Student: The target is the bacterial UPF0250 protein SCD_n00105, and the site mixes acidic side chains, exposed backbone and hydrophobic patches. How can a nanobody cover those patches while satisfying the polar groups beside them?

The target sequence is MEERTTLLEFPCDFPIKIMGEAREGFADAMLELVLRHAPDFVAASTEMKASSSGKYVSLTCTITAVSQAQLDDLYREISSHPMVSMAL

The starting nanobody is EVQLVESGGGLVQAGGSLRLSCAASGFTISGLIMYWYRQAPGKQRVVVASISGSGITNYSNSVKGRFTISRDNAKNTVYLQMNSLKPEDTAVYYCARWRFGGGRYGFHWGQGTQVTVSS

Predicted structure:
Amino acid sequence: MEERTTLLEFPCDFPIKIMGEAREGFADAMLELVLRHAPDFVAASTEMKASSSGKYVSLTCTITAVSQAQLDDLYREISSHPMVSMAL
Amino acid sequence: EVQLVESGGGLVQAGGSLRLSCAASGFTISGLIMYWYRQAPGKQRVVVASISGSGITNYSNSVKGRFTISRDNAKNTVYLQMNSLKPEDTAVYYCARWRFGGGRYGFHWGQGTQVTVSS
């Protein structure tokens, strides 16, 4: 396999945006996933924004990403979660 | 009605130990990520430790090996065992969590408990 070229140099601070319906437990479930893949993630750095109706919410979790494989695995798990509408 | 109440703080000599408790009421901690933060005089409130619903723990570098976070879901309580205490551990310690209420998420804190470590 040829050496993989990536746009990212690791380690780097990587903001992950997770969007879903605003409901009890959404933040806890998403932060559980993020912590499993990035245990040094700092909860206080999480930014949360609600839609104007309050029906939807986005979380921005900035992690110290150490590899493309870590990010790929994390996004796969986030994207497959039933509470998630979109992950960017 | 939703409350986080910290207890167990006090004055202790350097090298000593304290166990902090955070009793939750009005909701169950089962499945929720729970945090301990601290705020030293004149400094920002910073995370000390966290424990996820499944039991994944994290610690700041300054407390690794000395502090242990744990949870007892049956008692709806989170603990922070603090060993080998140093004067620089002097702070108000807060239990915290993400909480959805009033149509908004917020990061919610208890009232705090003072820990003072004398040399």

Tutor: Each mutant tests that against the running best. The structures and binding outcomes are all computed predictions, not measurements. Numbering runs sequentially along each chain, with no antibody scheme, and every swap is in the binder.

Student: Is the L32K, N58V mutant a stronger binder?

Tutor: No, it is predicted to be weaker. Binder Leu32 rests against target Asp28, and binder Asn58 hydrogen-bonds to the target's Pro39 backbone. Valine's side chain cannot make that bond, but the mutant has no reliable pose to show which swap matters.

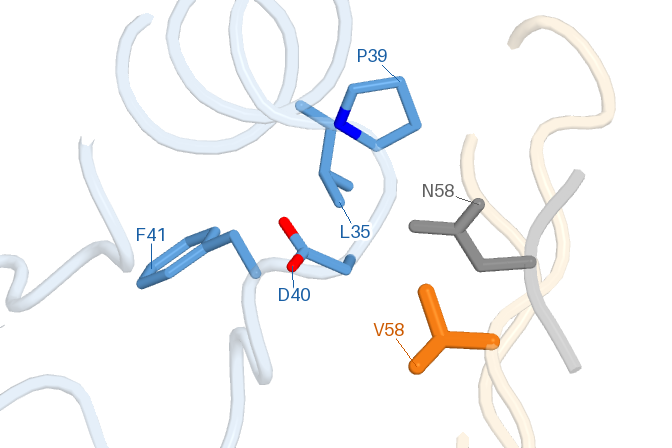
N58V near target Pro39 and Phe41, with the old side chain gray, the new one orange and target residues blue. Only one of the repeated predictions is pictured each time, with dashes for its possible hydrogen bonds; only those that persist from model to model count as bonds in the text.

Student: Which binds more tightly, L32A with G101E or the running best?

Tutor: The mutant, by prediction, so both swaps stay. Binder Ala32 only grazes target Asp28, and position 101 has no lasting contact before or after. The contacts don't explain the gain.

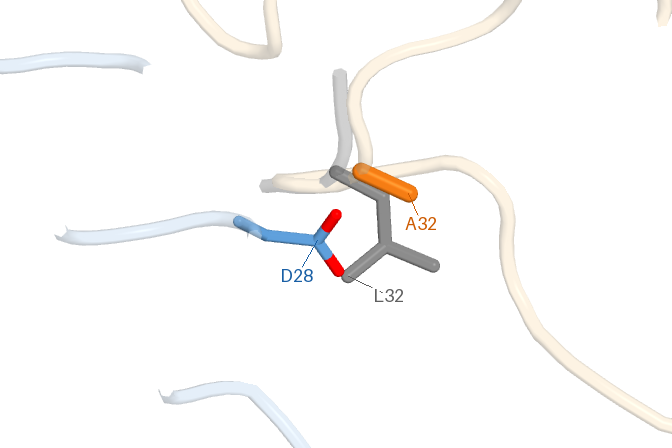
L32A beside target Asp28.

Student: How does A32N with S54H compare in affinity?

Tutor: It is predicted to fall far short. Binder Ser54 hydrogen-bonds to target Glu32 through both backbone and side chain. A histidine ring may not fit there, though the mutant's pose is uncertain and A32N could contribute.

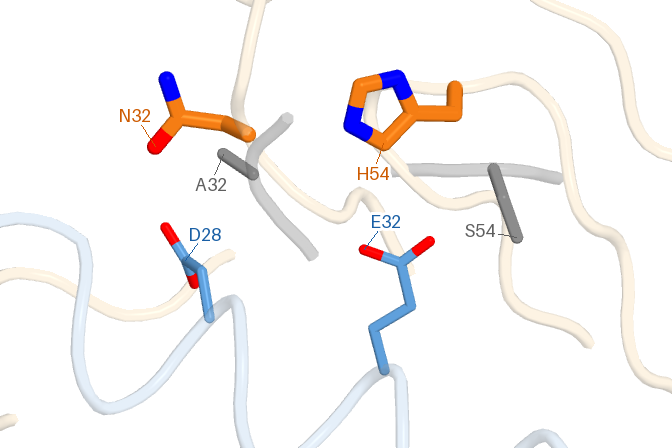
S54H and A32N near target Asp28 and Glu32.

Student: Is binding gained or reduced with S52T?

Tutor: Greatly reduced, in the model. Binder Ser52 also hydrogen-bonds to target Glu32, whereas the mutant has no dependable placement. Threonine keeps a hydroxyl, so its extra methyl may be the trouble.

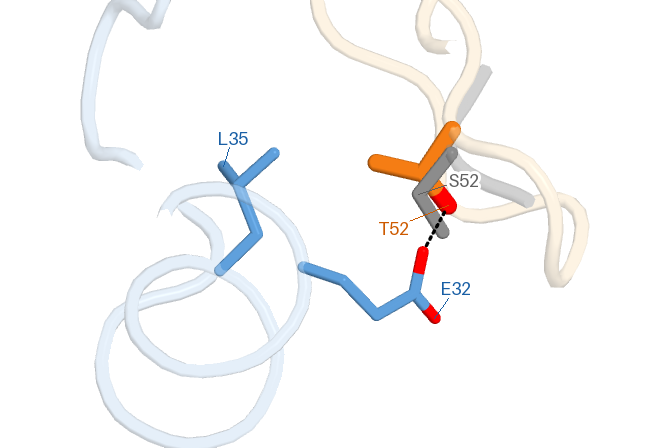
S52T near target Glu32 and Leu35.

Student: How would binding shift with F100L and R104T?

Tutor: It is expected to strengthen, and both swaps carry forward. Binder Phe100 lies against the target loop from Ala22 to Glu24. Leucine keeps the packing on target Ala22 and Arg23 and adds a backbone hydrogen bond to Glu24, perhaps because it lets the loops approach. Position 104 has no steady contact either way, but its swap may still contribute.

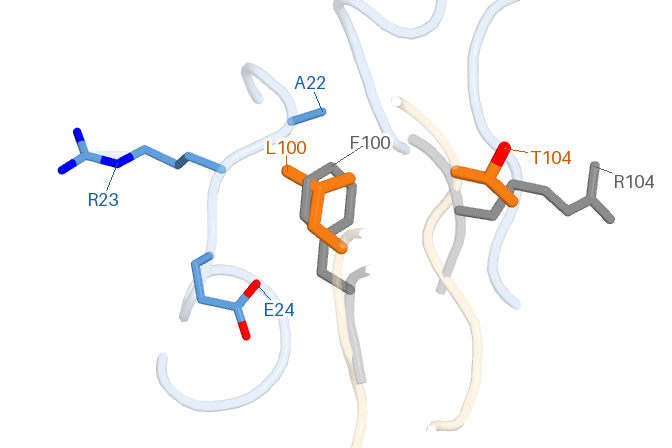
F100L and R104T with target Ala22, Arg23 and Glu24.

Student: Is the S52T, N58E mutant a stronger binder?

Tutor: No, it is predicted to be far weaker. Binder Thr52 touches target Glu32 without serine's hydrogen bond, and binder Gly53 loses its bond there too. Binder Asn58 currently bonds to the target backbone at Phe41 and Ala43; glutamate keeps only the latter and leans on target Leu35. Binder Tyr35 and Trp98 also lose contacts, suggesting a wider disturbance.

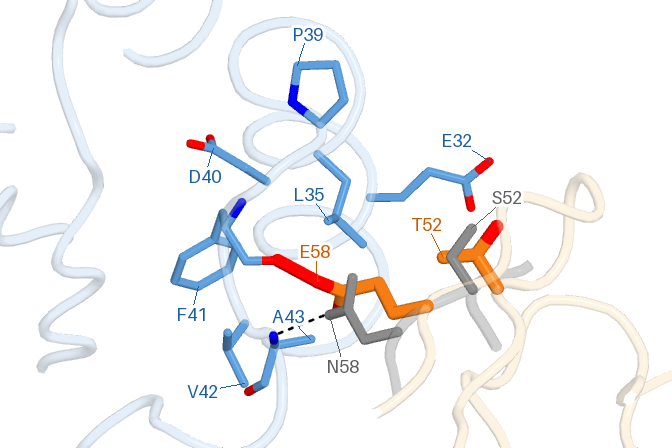
N58E and S52T near target Glu32, Leu35, Phe41 and Ala43.

Student: Which binds more tightly, the running best or the A32L, M34L, G106V mutant?

Tutor: The predictions favor the mutant, which becomes the running best. Binder Leu32 regains its packing against target Asp28, while positions 34 and 106 still lack steady contacts. Binder Asn58 gains a bond to the target's Pro39 backbone, but it and Tyr35 lose theirs to target Ala43. These trades single out no swap.

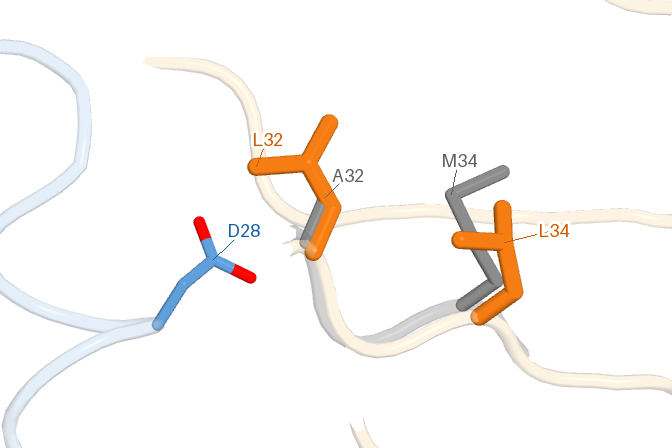
A32L and M34L with target Asp28.

Student: How does S52T compare on this new background?

Tutor: Its predicted affinity falls far short. Binder Thr52 keeps the hydrogen bond to target Glu32 and presses against it, while binder Leu100 loses its backbone bond to target Glu24. Accommodating the methyl may shift the binder, so a hydroxyl alone seems insufficient.

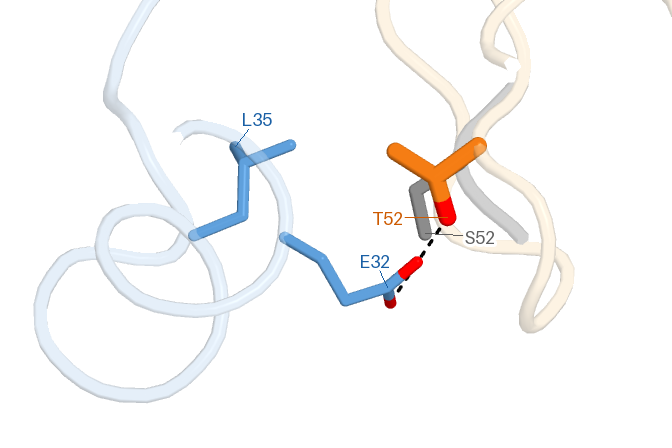
S52T beside target Glu32 and Leu35.

Student: Is binding gained or reduced with Y35R, S52G and L100V?

Tutor: Sharply reduced, by prediction, with no trustworthy pose. The swaps remove a ring lying on target Ala43 and Ala44, delete a hydroxyl bonded to target Glu32, and shorten the side chain against the target loop. Any of these could hurt.

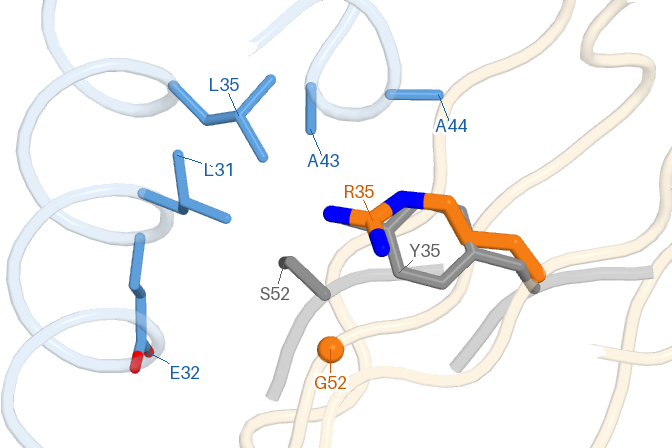
Y35R and S52G near target Glu32, Ala43 and Ala44.

Student: How would binding shift with Y105Q?

Tutor: It is expected to weaken greatly. Binder Tyr105 hydrogen-bonds to the target backbone at Arg23, Phe26 and Ala27, and nestles against target Ala27, Met48 and Val57. Glutamine keeps only the Arg23 bond and the Met48 contact. This spot seems to need a broad ring with a polar tip.

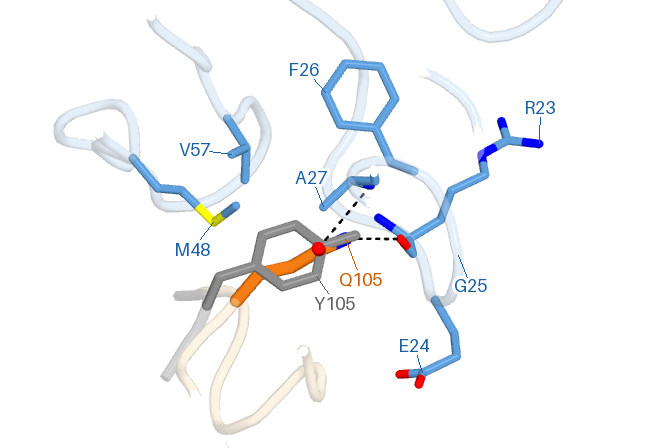
Y105Q among target Arg23, Phe26, Ala27, Met48 and Val57.

Student: Is the N58Q, L100F mutant a stronger binder?

Tutor: No, it is modelled as much weaker. Binder Gln58 keeps the bond to target Pro39, adds bonds to the target's Phe41 and Ala43 backbone, and touches Leu35. Binder Phe100, however, lacks leucine's backbone bond to target Glu24. Either swap could be responsible, and extra contacts evidently guarantee nothing.

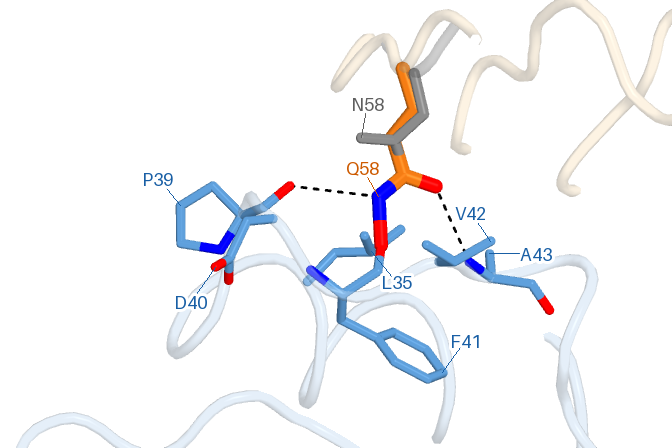
N58Q near target Leu35, Pro39, Phe41 and Ala43.

Student: Which binds more tightly, the L32Y, L100H, G103V mutant or the running best?

Tutor: The running best, by a wide predicted margin. Rings replace the leucines lying on target Asp28 and the loop around Arg23, and valine replaces a glycine skimming target Ala22, Ala50 and Gly54. Crowding is plausible, but the mutant cannot be placed reliably.

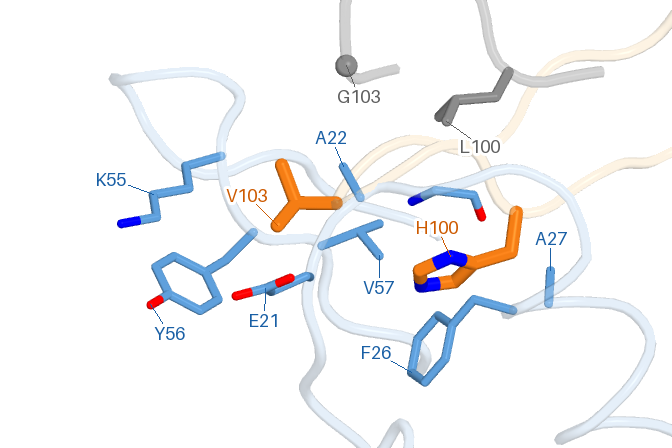
L100H and G103V, laid onto the earlier design's pose, near target Ala22, Arg23 and Val57.

Student: How does G53S compare in affinity?

Tutor: It is predicted to outperform the running best, and replaces it. Binder Ser53 keeps glycine's backbone bond to target Glu32 and adds one from its hydroxyl. Another donor for that carboxylate probably explains the gain. Elsewhere, binder Ile56 gains contact with target Pro39, and binder Leu100 loses its bond to target Glu24.

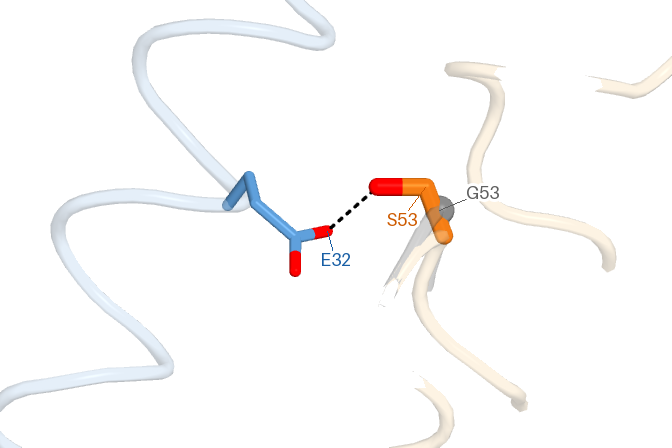
G53S beside target Glu32.

Student: Is binding gained or reduced with G31F and N58L?

Tutor: Greatly reduced, in the model, and the pose is unresolved. Binder Gly31 only brushes target Asp28, where a hydrophobic ring may be unwelcome. Leucine also cannot replace asparagine's bond to the target's Pro39 backbone.

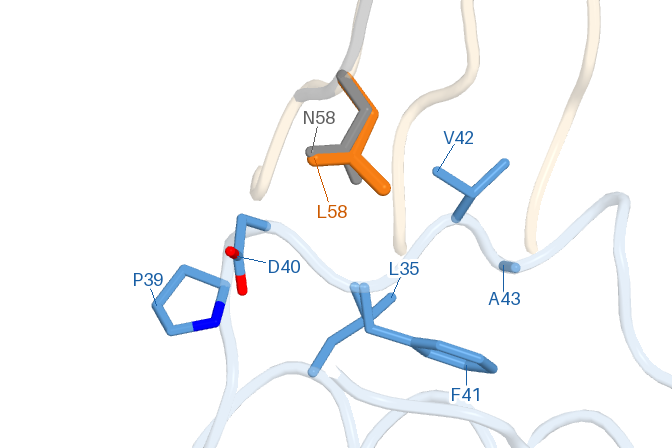
N58L, laid onto the earlier design's pose, near target Leu35, Pro39 and Phe41.

Student: How would binding shift with Y35E, G103I and Y105F?

Tutor: It is expected to weaken severely, and no convincing pose emerges. Y35E puts charge where a ring meets target Ala43 and Ala44, G103I adds bulk near the target surface, and Y105F removes the hydroxyl available to the target backbone. Their effects cannot be separated.

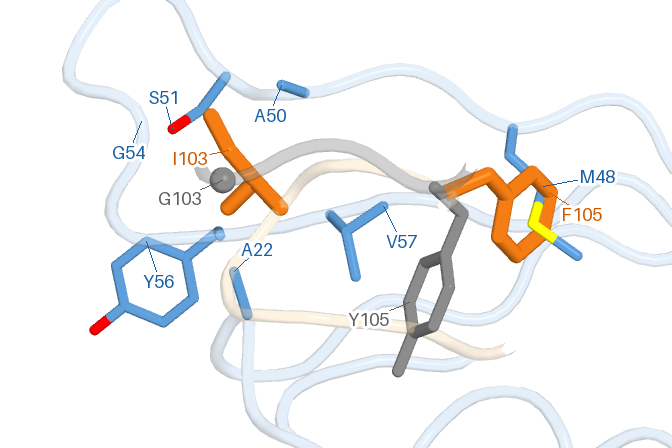
Y105F and G103I, laid onto the earlier design's pose, near target Ala22, Met48 and Val57.

Student: Is the S52R, L100F mutant a stronger binder?

Tutor: No, it is predicted to be far weaker, with no settled pose. Arginine complements target Glu32 in charge, but may be too large for serine's hydrogen-bonding position. Phenylalanine may also suit the target loop around Arg23 less well than leucine.

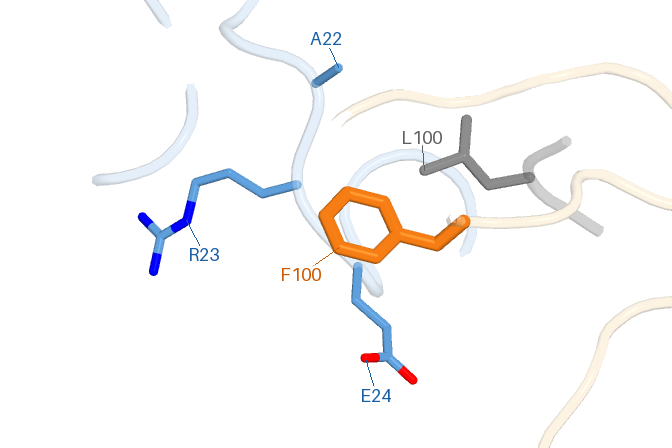
L100F beside target Ala22, Arg23 and Glu24.

Student: Which design is best overall?

Tutor: The one carrying M34L, G53S, F100L, G101E, R104T and G106V, with binder Leu32 restored. It is predicted to bind far better than the start, and its interface is modelled with confidence.

Its sequence is EVQLVESGGGLVQAGGSLRLSCAASGFTISGLILYWYRQAPGKQRVVVASISSSGITNYSNSVKGRFTISRDNAKNTVYLQMNSLKPEDTAVYYCARWRLEGGTYVFHWGQGTQVTVSS

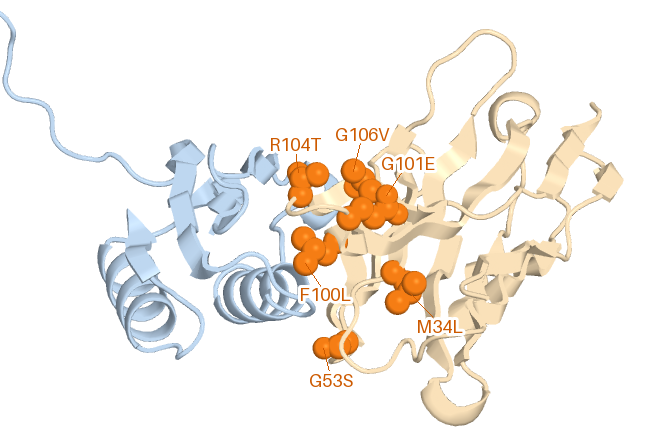
The final complex, with the target pale blue, the binder pale orange and side chains that differ from the start as orange spheres.

Student: What does this target want from a binder?

Tutor: The predictions favor small hydrogen-bond donors around target Glu32, supplied by Ser52, Ser53 and Ser54 in the binder's CDR2. In CDR3 they favor Tyr105, which combines bonds to the target backbone with packing on target Met48 and Val57.

Binder Leu100 against the target loop, Asn58 at the target's Pro39 backbone and Tyr35 over target Ala43 and Ala44 also look preferred, though that evidence comes from combined swaps. Binder Ile33, Trp98 and Arg97, which forms a salt bridge with target Glu24, make contacts that no swap tests.

The predictions argue most clearly against threonine at binder position 52 and glutamine at 105. More tentatively, they disfavor other replacements at 52, bulk at 54 or 103, rings at 100, charge at 35 and giving up asparagine at 58.